Recognition of a CopC family protein by a minibinder

An exposed valine sits on a beta strand of the target, amid other nonpolar side chains and the positive charges of arginine and lysine. The target is a copper resistance CopC family protein from Steroidobacteraceae, and the binder is a helical protein of 68 residues. All structures and binding outcomes here are computational estimates, and none has been measured.

Target: MSTRMLAALVMTFIATAAMAHSTLKSTVPPSDSVLSASPPEVVINFNEPARLVSVIVARAGAPERKLQFTPVAESTTFNVAAPALENGRNEIKWRALSKDGHPISGTIVIVVKPAAATPKSP

Starting binder: MSEEERELQEEFEKLIKEFMKLKPSKEAKKIAEGFVMMYFNPEYDLDFEEKEIVTEFFKEFVEEVANQ

Folding the sequences together gives this model.
């Protein structure tokens, strides 16, 4: 049994954990938003320029649907117009390449809940 | 594989060959590996349109390296 194997395992674990969280700056709407209607657009902001490759909407029990965007070489901001989100929970999954050549991805959760003013009577 | 998808893959593979002929730096090779990974690794499961986007980005990158 080898002390070197334990040290290599620990270093690998730490390096893997550090890579996942530094690329996305923010989204509009923020993830986990609850909206009364589909937003007119979804904006994805990165901390550093990225090459956006794919944006899809996933919903439980439904096929994935592609969202349209303008693919530009290296931008920090991407605008996804007219996502036409359906009622309920929508997962917007994006995939990109960072400027350093790393594939990166993320998920934005948006819940559309119409008629929020409709009371639930006992 | 469709005829269109085969032709796109041939274009992407030609870009890889052109890139390597430029004798690129280690840094440029690492970026190119990202394009190759996204195109070919089944984990990403890109459809044809998404592969076209990756191919166009890679073409622009190869041209950028060629002009340095």
């Amino acid at each position: 049994m080898s002390t070197r194997m334990l040290a290599a395992l620990v270093m690998t674990f730490i390096a893997t954990a550090a890579m996942a969280h530094s690329t996305l700056k923010s989204t509009v709407p923020p993830s986990d938003s609850v909206l009364s209607a589909s937003p007119p657009e979804v904006v994805i902001n990165f901390n550093e320029p990225a090459r956006l490759v794919s944006v899809i909407v996933a919903r439980a029990g439904a096929p994935e649907r592609k969202l349209q965007f303008t693919p530009v070489a290296e931008s920090t901001t991407f605008n996804v117009a007219a996502p036409a989100l359906e009622n309920g929970r929508n997962e917007i999954k994006w995939r990109a390449l960072s400027k350093d050549g790393h594939p990166i991805s993320g998920t934005i959760v948006i819940v559309v809940k119409p008629a929020a003013a409709t009371p639930k009577s006992p | 594989m469709s005829e269109e998808e085969r032709e796109l893959q041939e274009e992407f593979e030609k870009l890889i060959k052109e890139f390597m002929k430029l004798k690129p730096s280690k840094e440029a090779k690492k970026i190119a590996e990202g394009f190759v990974m996204m195109y070919f690794n089944p984990e990403y499961d890109l459809d044809f349109e998404e592969k076209e986007i990756v191919t166009e980005f890679f073409k622009e990158f190869v041209e950028e390296v060629a002009n340095q």

The valine is target V53, and the binder meets it with helix 2, helix 3 and the loop between them. Each round mutates the parent, the best design so far.

The first round makes D45E/L46G in the loop, where D45 grazes target R95 and L46 rests on target V53. Carrying both, the binder is predicted to be impaired in binding. E45 finds no steady partner, and G46 only brushes R95. Losing the leucine's nonpolar cover may be responsible.

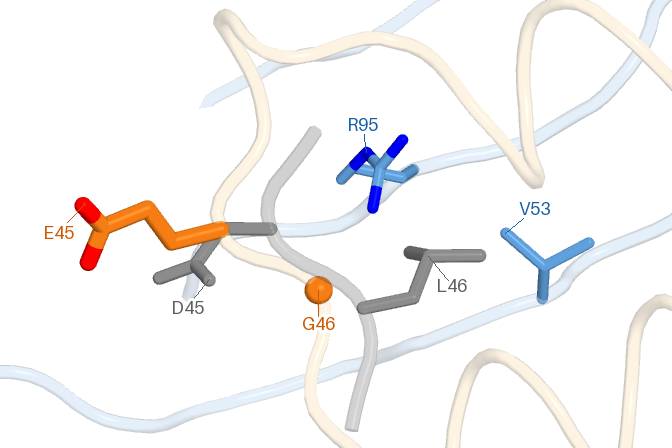
D45E/L46G near target V53 and R95, with old side chains gray, new ones orange and target residues blue. Dashes in these pictures mark polar contacts in a single prediction; the text goes by what most predictions agree on, which may be fewer bonds.

L46G/E60D pairs the same glycine with a shorter acid in helix 3, where E60 skims target A73. This variant is modelled to bind more loosely. The binder shifts, and neither new residue holds a contact. L46G is common to both setbacks, which implicates it without isolating it.

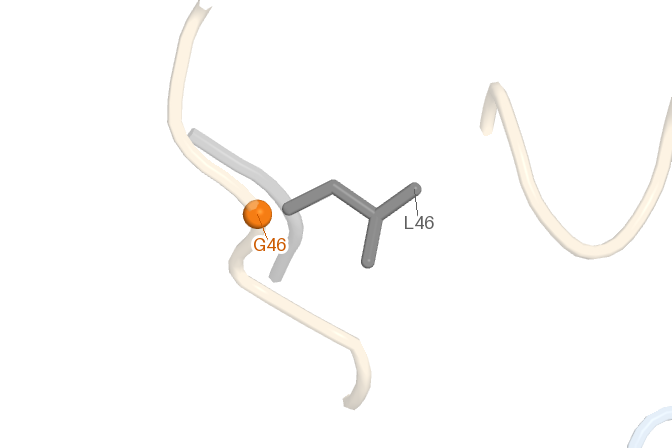
L46G, with no target residue close enough to draw.

V54A trims a helix 3 residue lying against target V53. Predicted binding trails that of the parent. Alanine scarcely reaches the target valine, so the two lost methyl groups probably supplied useful packing.

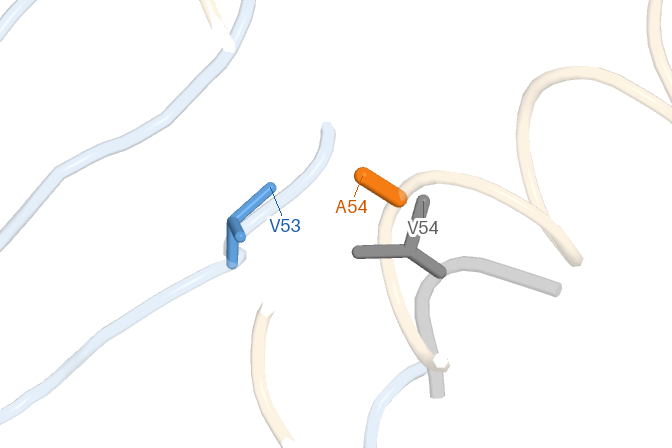
V54A beside target V53.

A32M/F57H alters A32 in helix 2, which has no steady contact, and F57 in helix 3, which lies across target R51, V53, P71, V72 and A73. The computed interaction benefits greatly, and this becomes the parent. H57 keeps R51, V72 and A73 and hydrogen bonds to the backbone of target L52, while M32 stays clear of the target. The new bond is a plausible cause, although an indirect effect of M32 cannot be excluded.

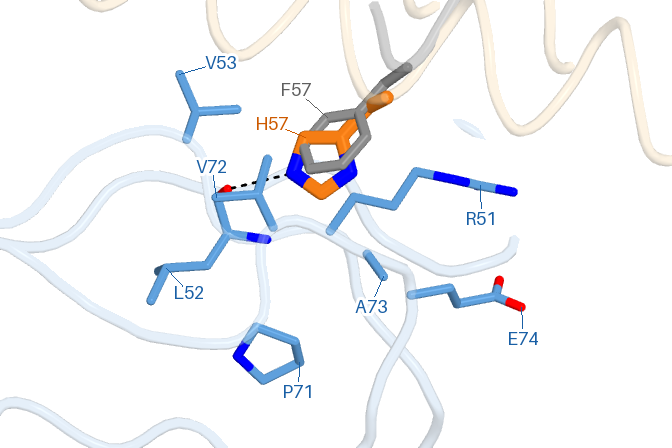
F57H among target R51, L52, V53, P71, V72 and A73.

F61M replaces a helix 3 ring that just reaches target R51. We would expect binding on par with the parent's, and the parent stays. Methionine touches R51 just as lightly, suggesting little need for a ring here.

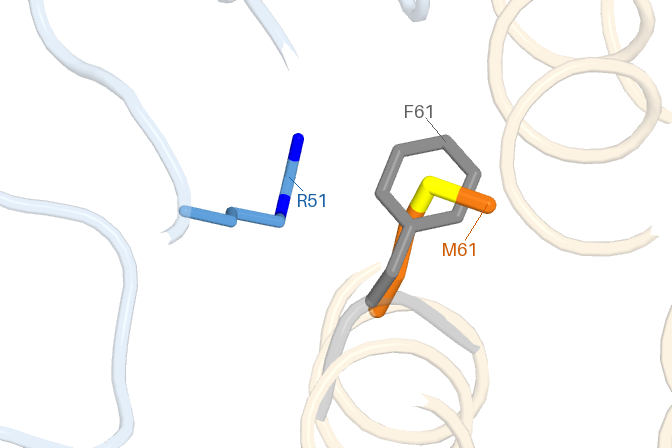
F61M beside target R51.

F35E/E60F changes F35 of helix 2, which lies on target R51 and L97, and E60, now against target A73. The variant is probably a far weaker binder. No reliable bound arrangement emerges, so its contacts cannot be read. A charge beside L97 could be costly, but the added ring may also interfere.

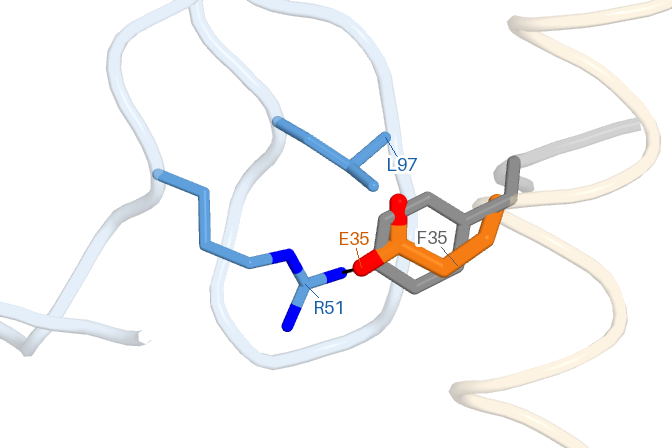
F35E near target R51 and L97.

F35W/I53Y enlarges both F35 and I53, a helix 3 residue touching target V53 and F69. With these mutations, predicted binding is greatly impaired. Again the binder cannot be placed with confidence. Either larger ring might crowd the target's strands.

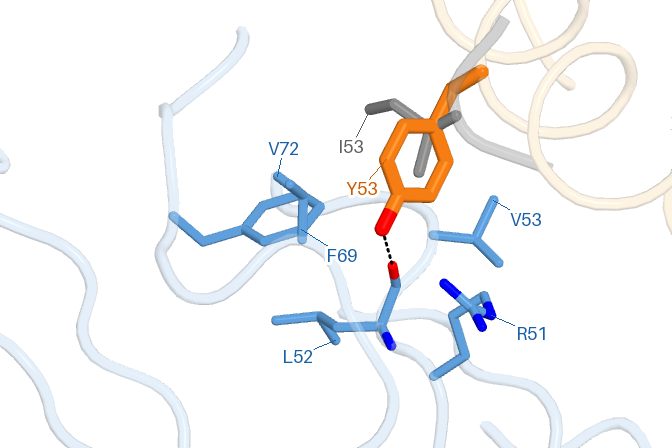
I53Y near target R51, L52, V53, F69 and V72.

H57E exchanges the histidine that bonds to target L52 and contacts R51, V72 and A73. The variant is predicted to hold the target more loosely. The binder moves, E57 touches only V53, and binder D47 comes close to the like charge of target E64. In this parent, both the lost bond and the repulsion may count.

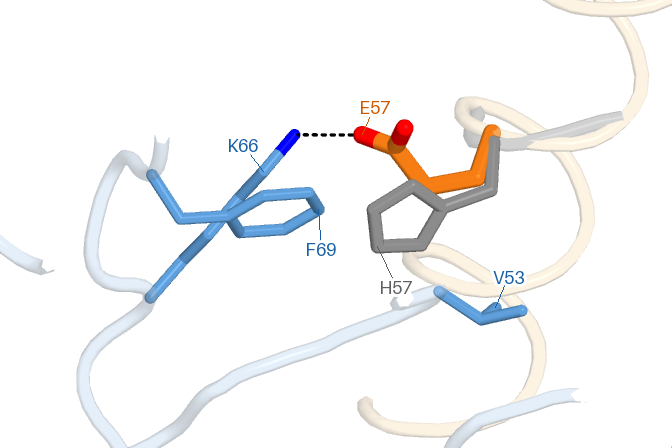
H57E near target V53, K66 and F69.

M38K/E60K puts lysines in place of M38 of helix 2, which spans target V53, L97 and P103, and E60, beside target A73. Computed binding falls far behind the parent's, with no trustworthy placement. Burying a lysine in that nonpolar patch, close to target arginines, is likely unfavorable, though K60 may share the blame.

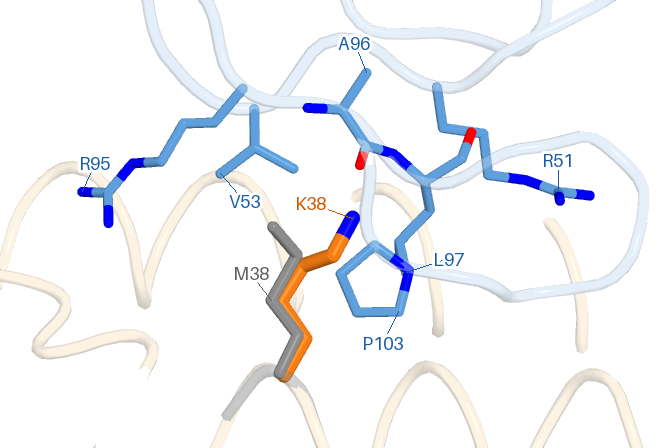
M38K among target R51, V53, R95, L97 and P103.

G34S adds a side chain where helix 2 passes lightly over target L97 and G101. The modelled interaction suffers. Serine touches G101 and hydrogen bonds to its backbone, so the contacts do not explain the loss. Perhaps so close an approach leaves little room.

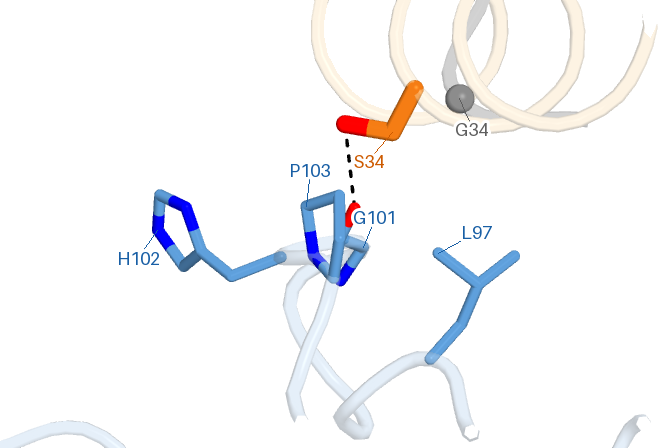
G34S near target L97, G101, H102 and P103.

M37Y/E50Y changes M37 of helix 2, which grazes target P103, and E50 of helix 3, which hydrogen bonds to target S54 and forms a salt bridge with R95. Binding is expected to be much weaker than the parent's. Y37 settles on P103, which binder Y44 leaves. Y50 lies on target S54, I56 and K66 and bonds to the V55 backbone. These gains may not repay the lost salt bridge and displaced Y44.

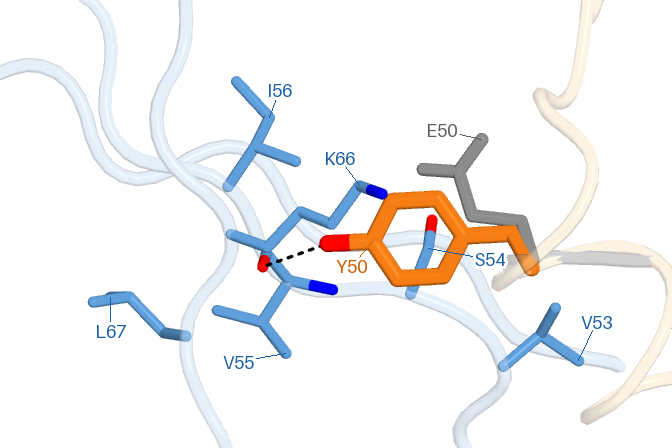
E50Y among target V53, S54, V55, I56 and K66.

I53S shrinks the isoleucine resting on target V53 and F69. The variant is probably a stronger binder, and it becomes the parent. S53 still touches V53 and hydrogen bonds to its backbone, while binder L46 gains contact with target R95. A small hydroxyl side chain seems well suited to the exposed backbone of this strand.

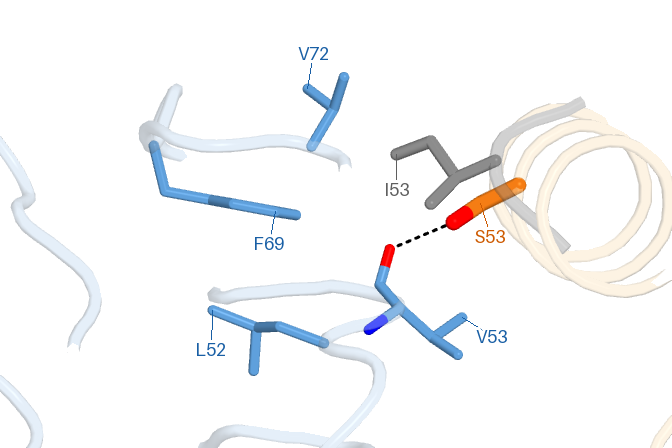
I53S near target L52, V53, F69 and V72.

D47S/H57E removes the loop's salt bridge from D47 to target K66, along with the histidine that bonds to target L52 and touches R51 and A73. Carrying the pair, the binder improves in predicted binding and becomes the parent. S47 hydrogen bonds to target E64, and E57 lies on V53 and F69. H57E alone fared worse earlier, so its effect appears to depend on context. S47 may relieve the repulsion seen then, although binder E49 now nears E64, and S53 may also change the fit.

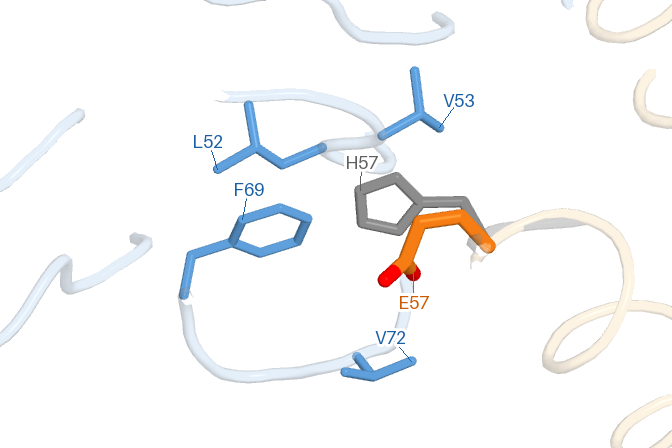
H57E near target L52, V53, F69 and V72.

S53L/E57F replaces S53, now resting against target S54, and E57, on target V53 and F69. The variant is modelled to bind far more loosely. L53 contacts V53 and P71, and F57 contacts R51 and V53, but the binder shifts and its F35 and M38 both lose V53. Extra bulk on helix 3 may pry helix 2 from its seat.

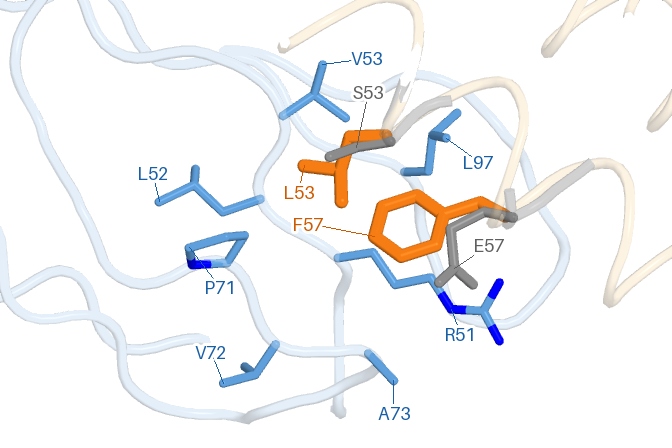
S53L/E57F near target R51, V53, P71, V72 and L97.

L46Y/E50L changes two binder residues that lean on target R95, with E50 also making the salt bridge and touching I56. Predicted binding trails the parent's by a wide margin. Neither replacement keeps a steady contact, and in the shifted complex binder Y44 loses target R95 and P103. Both variants lacking E50 fare badly, which suggests that its charge matters, though each carries another mutation.

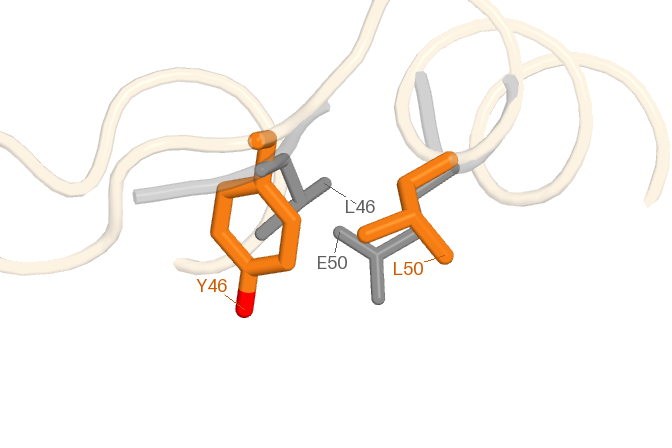
L46Y/E50L, with no target residue close enough to draw.

E56R reverses the charge of a helix 3 residue that forms a salt bridge with target K66. The computed interaction suffers severely, and no dependable complex emerges. Turning attraction to the lysine into repulsion is the likely reason.

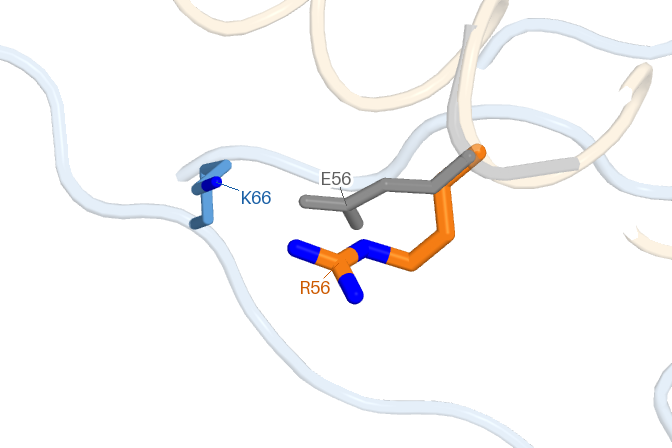
E56R near target K66.

F35M/E52D alters F35, now on target R51, V53 and L97, and E52 of helix 3, another partner of target K66. We would expect binding much like that of the parent, which is retained. M35 keeps only L97, and D52 preserves the salt bridge. Keeping the nonpolar character of one and the charge of the other seems to suffice.

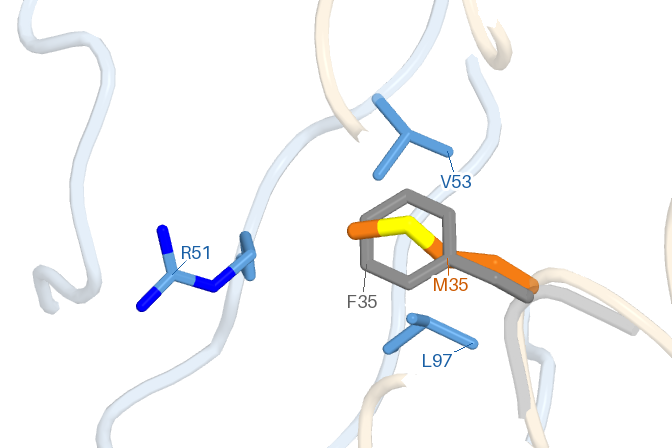
F35M near target R51, V53 and L97.

The best design overall carries A32M/D47S/I53S/F57E relative to the start. It is predicted to bind far better, with a confidently modelled interface.

Final binder: MSEEERELQEEFEKLIKEFMKLKPSKEAKKIMEGFVMMYFNPEYDLSFEEKESVTEEFKEFVEEVANQ

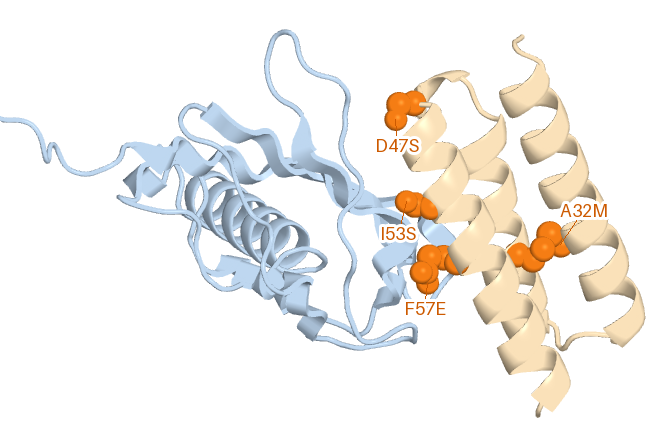
The final complex, with the target pale blue, the binder pale orange and the changed side chains as orange spheres.

The predictions favor nonpolar cover for target V53, L97 and P103, supplied by binder M38, V54 and phenylalanine or methionine at 35. Around target R95, they favor keeping binder Y44, L46 and the acidic E50. Target K66 calls for acids, with the clearest evidence at binder 56 and either glutamate or aspartate tolerated at 52. Glycine is preferred to serine at 34, and a small polar residue at 53. Position 57 depends on its neighbors, with histidine preferred in the I53/D47 setting and glutamate serving alongside S53 and S47. The changes to avoid appear to be charges in the nonpolar patch, bulk at 53, loss of packing at 46 or 54, and a positive charge facing target K66.